The target is a bacterial YgiT-type zinc finger domain-containing protein.

Target sequence: MKCNLCGGQVVDREVSYTIEFKERLHIIEHVPARECLQCGERLYSPKTIEKIQKAIWQSRKPDRYIETPVIDYVSIG

Starting minibinder sequence: MSEREKRFEELERVYEKLAKFASPGARAELAITLSFMRRALEAGDEDAFDNIAEFFPELARQHLEKILRRLLN

The two are predicted to dock like this:
Amino acid sequence: MKCNLCGGQVVDREVSYTIEFKERLHIIEHVPARECLQCGERLYSPKTIEKIQKAIWQSRKPDRYIETPVIDYVSIG
Amino acid sequence: MSEREKRFEELERVYEKLAKFASPGARAELAITLSFMRRALEAGDEDAFDNIAEFFPELARQHLEKILRRLLN
């Protein structure tokens, strides 16, 4: 299958969907997508888009949290 | 026209401007998000509409950054 943007190879795979919403970083793991191996273009089915977006905008309880470094600009001096 | 109808039309115009430069995947994602917003509007589901209307600009901004990165390289 060929990518409609760059002509590269497109494969089915599970990806992480990440977006900042209401000043919070949301990560949805293992999302089914078609992804171009050359340019990284992703295509989601309408059903997949509905599931992932509803989870974010309805504030679904997270399955787990991750630790990530946070640096306050003023602390850099 | 209601305030929510005006907001929807405003976001639809943002989509129309971005769609000229967006990848096929970006266009599809943005269009489907607008369709959820329209359904919420037609159903009178004000909470759903407001959440989606707040979400759409963030999604659009994310795709705009990808477009600019591509054009600058």

All structures and effects on binding described here are computed predictions, not measurements.

Design 1 changes L to R at position 64, in the binder's third helix, and is expected to help greatly. Neither side chain stays in contact with the target, so direct contacts do not explain the gain. Elsewhere, binder E29 gains a backbone hydrogen bond with target Q53 while packing less against Y17, and binder F36 reaches target K54. This design becomes the parent sequence.

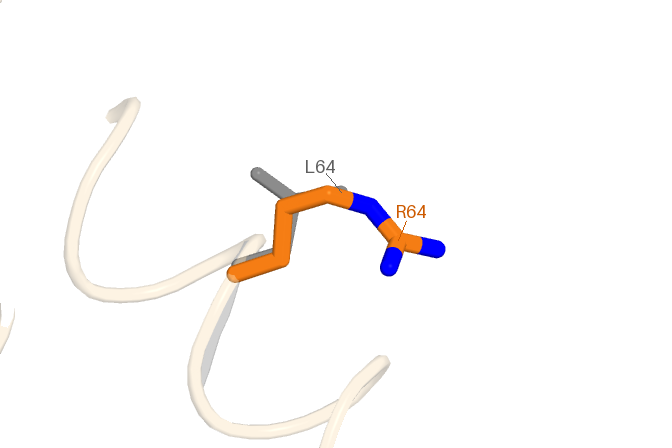
L to R at position 64, with no target residue close enough to draw; close-ups show old side chains in gray, new ones in orange and target residues in blue. In every panel, a dashed line is a polar contact in that particular model; the discussion ignores those that don't recur across predictions.

Design 2 combines G to Y at position 25, E to T at 29 and T to K at 33, all in the second helix. It is expected to hurt badly, and the binder can no longer be placed reliably. In the parent sequence, these positions hydrogen-bond to target E41, Y17 and Q53. Any of the substitutions could disrupt that network, so the parent sequence is kept.

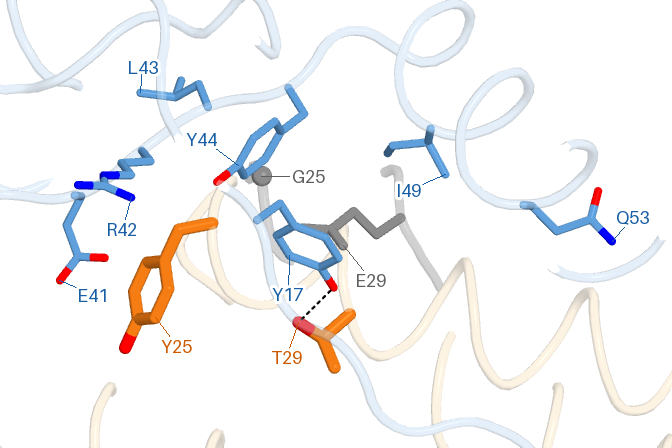
G to Y at position 25 and E to T at 29, with target Y17, E41, I49 and Q53.

In design 3, E to Q at position 54, E to A at 58 and R to I at 70 are together expected to hurt. Binder Q54 keeps target F21 but loses K22, and binder I70 no longer reaches target L5. Binder A58 still meets target I19 and removes a like-charge pairing with E20, but any relief this brings appears to be outweighed.

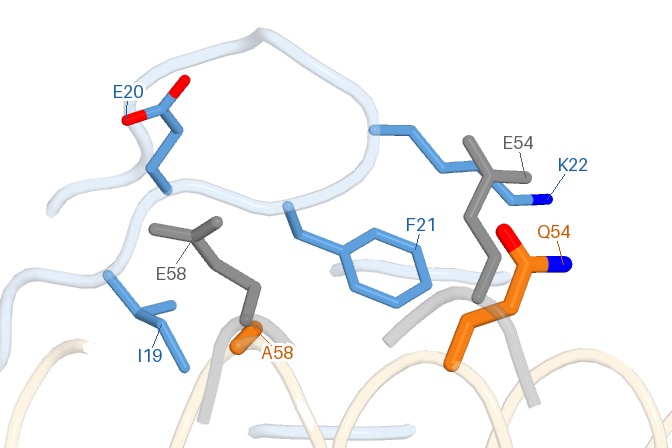
E to Q at position 54 and E to A at 58, with target I19, E20, F21 and K22.

Design 4, P to I at position 24, is expected to hurt. The proline, at the start of the second helix, only grazes target N4, E41 and L43, whereas isoleucine rests against N4 and L43. Added nonpolar contact alone does not seem to be rewarded here.

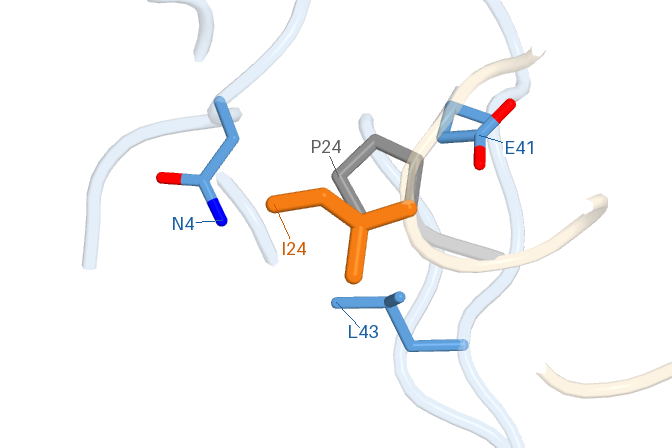
P to I at position 24, with target N4, E41 and L43.

Changing I to T at position 52 in design 5 is also expected to hurt. The isoleucine, in the third helix, lies against target W57, while the smaller, polar threonine only brushes W57 and Q53. Binder F55 loses W57 too, which suggests that the tryptophan needs a substantial hydrophobic partner.

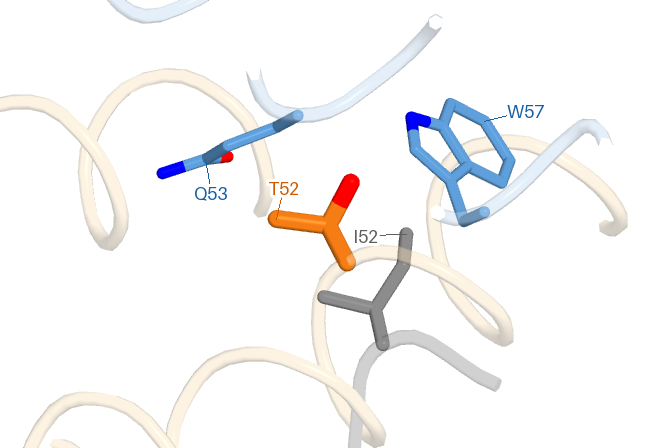
I to T at position 52, with target Q53 and W57.

Design 6 substitutes F to R at position 55 and is expected to hurt severely, leaving no dependable model of the complex. The phenylalanine sits among target I19, F21, Q53, I56 and W57, bridging the target's strands and helix. A charged side chain is probably costly to bury in this largely hydrophobic pocket.

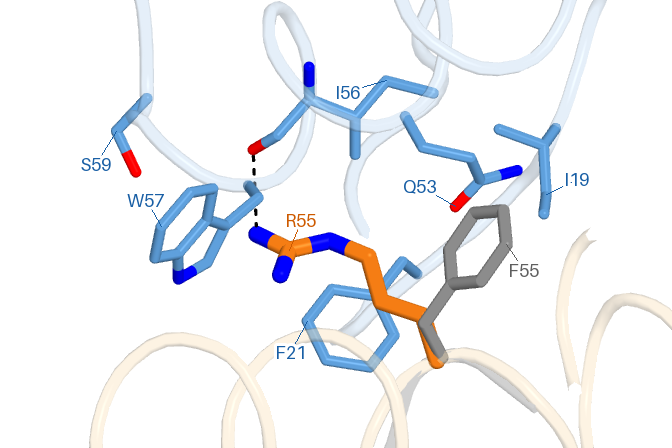
F to R at position 55, with target I19, F21, Q53, I56 and W57.

With I to A at position 52, design 7 is expected to hurt a great deal. Alanine still touches target W57, but a methyl group offers far less surface than isoleucine. Both smaller residues tried here fall short of the parent sequence, pointing to a need for nonpolar bulk.

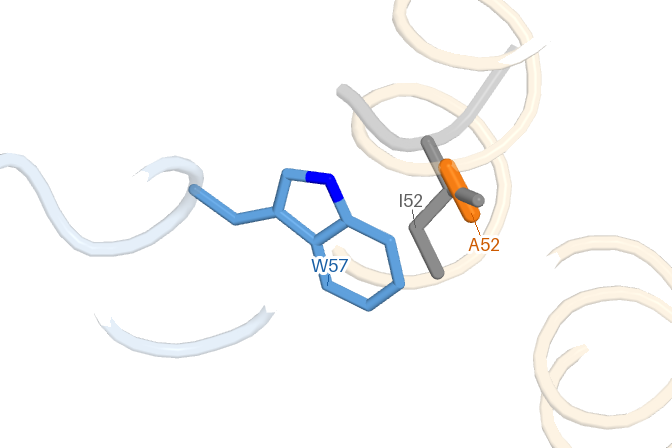
I to A at position 52, with target W57.

Design 8 changes A to R at position 26, in the second helix, and is expected to hurt substantially. The alanine hardly meets target E41, whereas arginine forms a salt bridge with it. However, the backbone hydrogen bond from binder G25 to E41 disappears. The salt bridge may be a poor trade for that close anchoring of the helix tip.

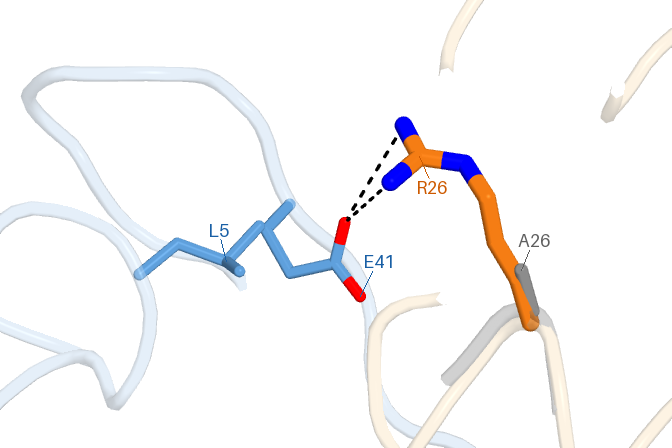
A to R at position 26, with target L5 and E41.

For design 9, R to Y at position 70 is expected to hurt heavily. Both residues, near the end of the third helix, contact target L5. The second helix rearranges its contacts, however: binder E29 loses target Y44 and its bond with Q53, and binder F36 trades target K54 for I49 and Q53. The ring may disturb how the binder sits.

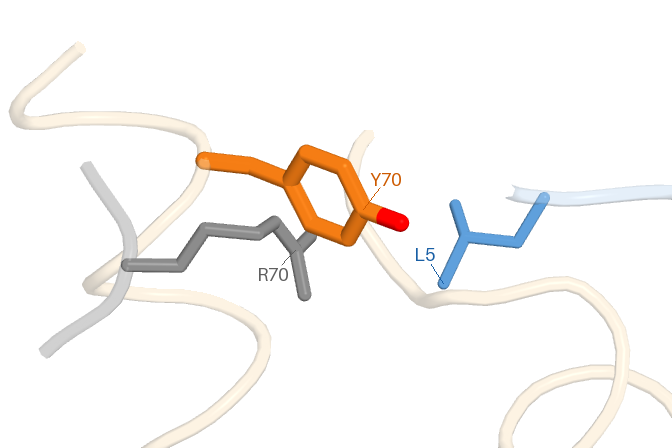
R to Y at position 70, with target L5 and the old binder laid onto the new pose.

Design 10 carries P to Y at position 24, E to P at 29 and F to Y at 36, a set expected to hurt considerably. Binder Y24 makes only glancing contact, and Y36 keeps the phenylalanine's partners, target E50, K54 and W57. Binder P29 retains target I49 but loses the hydrogen bonds with Y17 and Q53, and binder G25 lets go of target E41. Proline can distort a helix, though its effect is not isolated here.

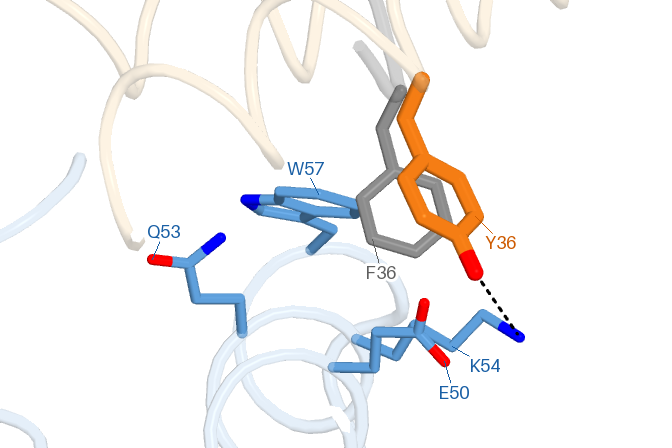
F to Y at position 36, with target E50, Q53, K54 and W57.

Design 11 joins T to S at position 33, F to I at 36 and F to K at 55. It is expected to hurt sharply, with no trustworthy placement of the binder. Both aromatic rings that flank target W57 are removed, and the threonine bonded to target Q53 is replaced. Lysine at 55 is a plausible cause, since arginine there is enough to unsettle the complex.

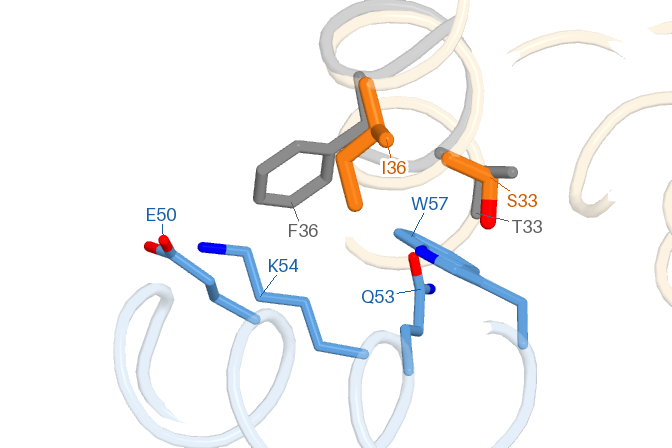
T to S at position 33 and F to I at 36, laid onto the parent sequence's pose, with target E50, Q53, K54 and W57.

R to F at position 70, in design 12, is expected to hurt markedly. As with tyrosine, contact with target L5 survives, while binder E29 loses target Y44 and Q53 and binder F36 loses target K54. Arginine's flexibility or charge may matter more than simply covering L5.

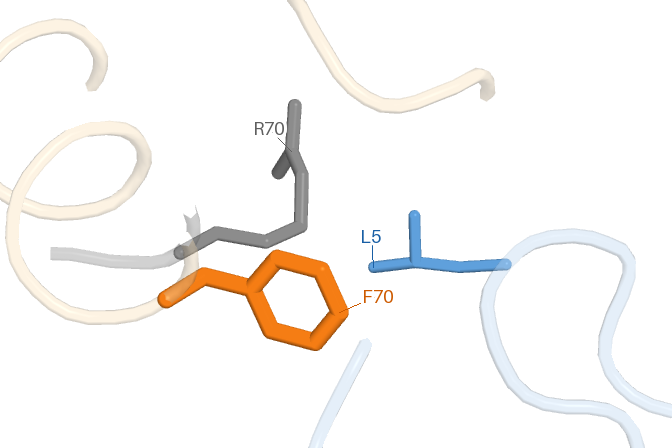
R to F at position 70, with target L5.

Design 13 brings together P to R at position 24, I to M at 52 and L to A at 59, and is expected to hurt badly. No reliable bound arrangement emerges. The substitutions alter the residue beside target N4, the partner of target W57 and a leucine covering target I19, and their effects cannot be separated.

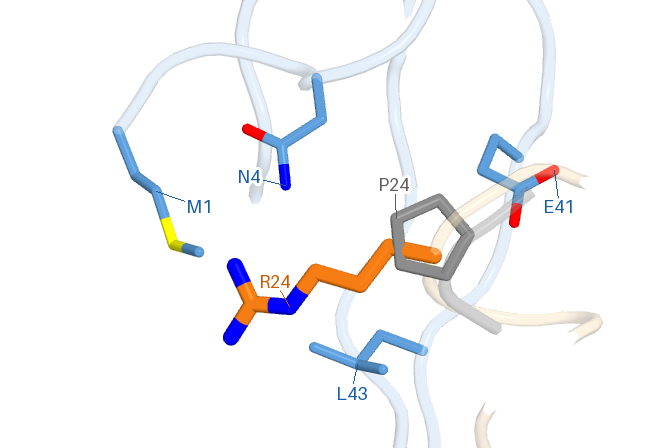
P to R at position 24, with target M1, N4, E41 and L43.

Design 14, P to E at position 24, is expected to help. In place of proline's faint contacts, glutamate hydrogen-bonds to target N4 and leans against L43. Isoleucine reaches the same two residues without benefit, so the polar bond is a likely reason, and a negative charge also generally suits the start of a helix. This design becomes the parent sequence.

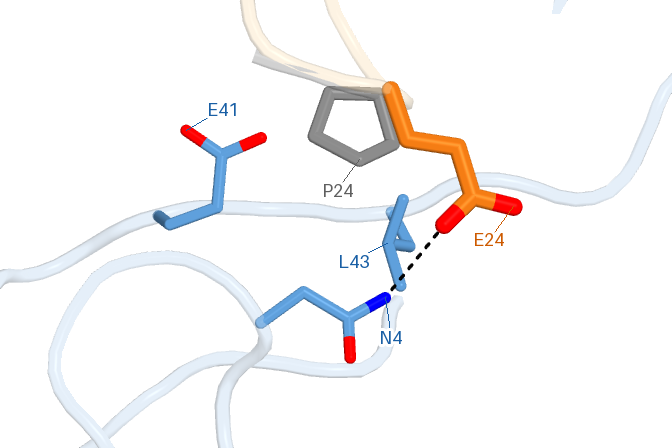
P to E at position 24, with target N4, E41 and L43.

In design 15, A to S at position 26, E to D at 54 and L to R at 59 are expected to hurt greatly. Binder S26 and D54 keep much the same contacts as before. Binder R59 stays on target I19 and adds a hydrogen bond to Y17, while binder E29 loses target Y44. Placing a charge beside hydrophobic I19 may cost more than the bond returns, although the other substitutions could contribute.

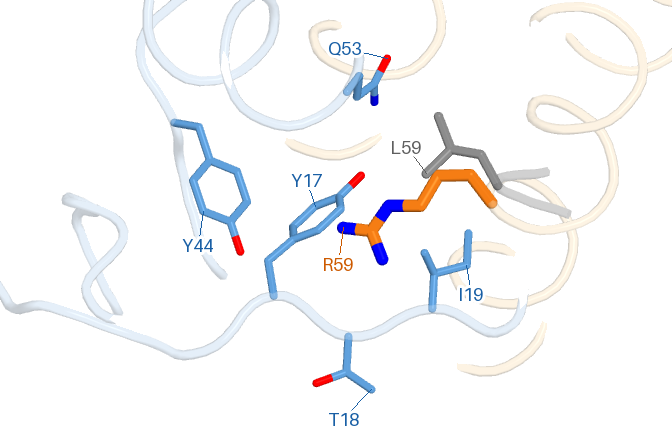
L to R at position 59, with target Y17, T18, I19, Y44 and Q53.

Design 16 changes A to E at position 31, T to A at 33 and P to T at 57, which together are expected to help. Positions 31 and 57 make no lasting target contact, and binder A33 keeps a hydrogen bond with target Q53, now through the backbone. Binder I32 gains target E50, and binder E54 forms a salt bridge with target K22. Alanine at 33 and the removal of a proline could both steady the helices, but no single substitution can be credited. All three pass into the parent sequence.

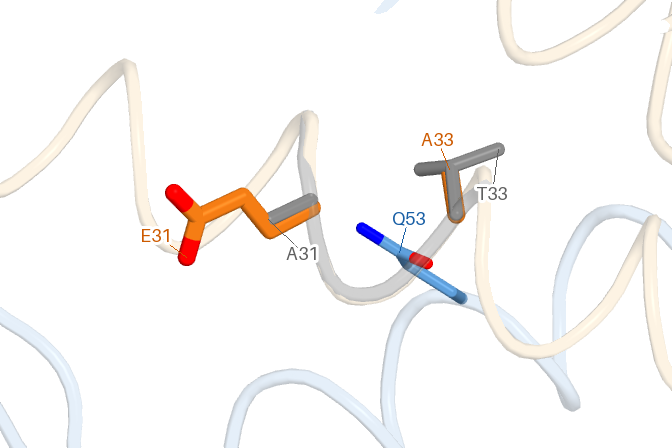
A to E at position 31 and T to A at 33, with target Q53.

With A to L at position 28, design 17 is expected to make no real difference. Alanine only skims target I49, while leucine contacts both P46 and I49. Binder I32 already covers these residues, which may explain why the extra contact adds little. The substitution is not kept.

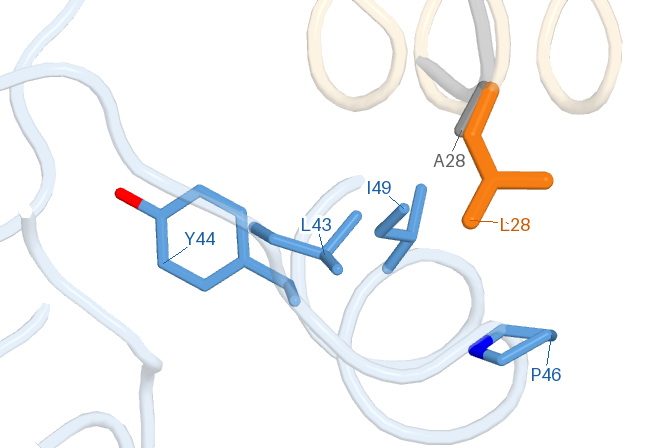
A to L at position 28, with target L43, Y44, P46 and I49.

The best overall is design 16, with E24, E31, A33, T57 and R64. Its interface is modelled with confidence, and it is predicted to bind far better than the starting sequence.

Final sequence: MSEREKRFEELERVYEKLAKFASEGARAELEIALSFMRRALEAGDEDAFDNIAEFFTELARQHREKILRRLLN

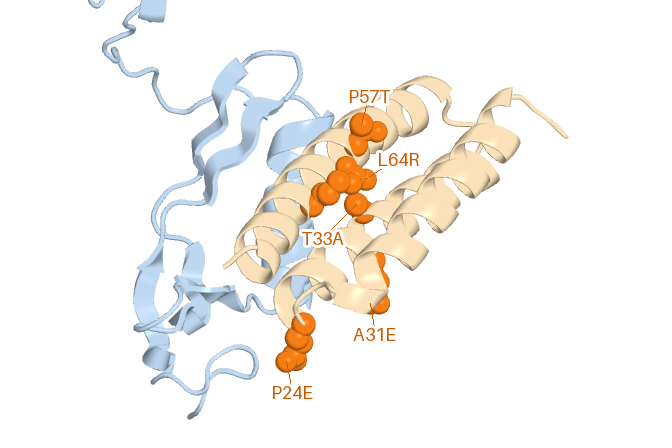
The final complex, with the target in pale blue, the binder in pale orange and side chains that differ from the start as orange spheres.

Against this target, the predictions favor a hydrophobic center, with binder F55 in the pocket around target I19, F21, I56 and W57, and a bulky nonpolar residue such as isoleucine at binder position 52 against W57. The best design also keeps binder F36 on target W57, L59 on target I19 and I32 on target P46 and I49, though none of these is tested alone.

Around that center, the predictions favor polar anchors: binder E24 to target N4, the binder G25 backbone to target E41, binder E29 to target Y17 and Q53, and binder E54 to target K22. Arginine is preferred at binder position 70, beside target L5, and at 64, away from the interface. They disfavor positive charge at binder position 55, small residues at 52, isoleucine at 24, arginine at 26 and aromatic rings at 70. A new contact is no guarantee of a predicted gain, especially when it displaces an existing anchor.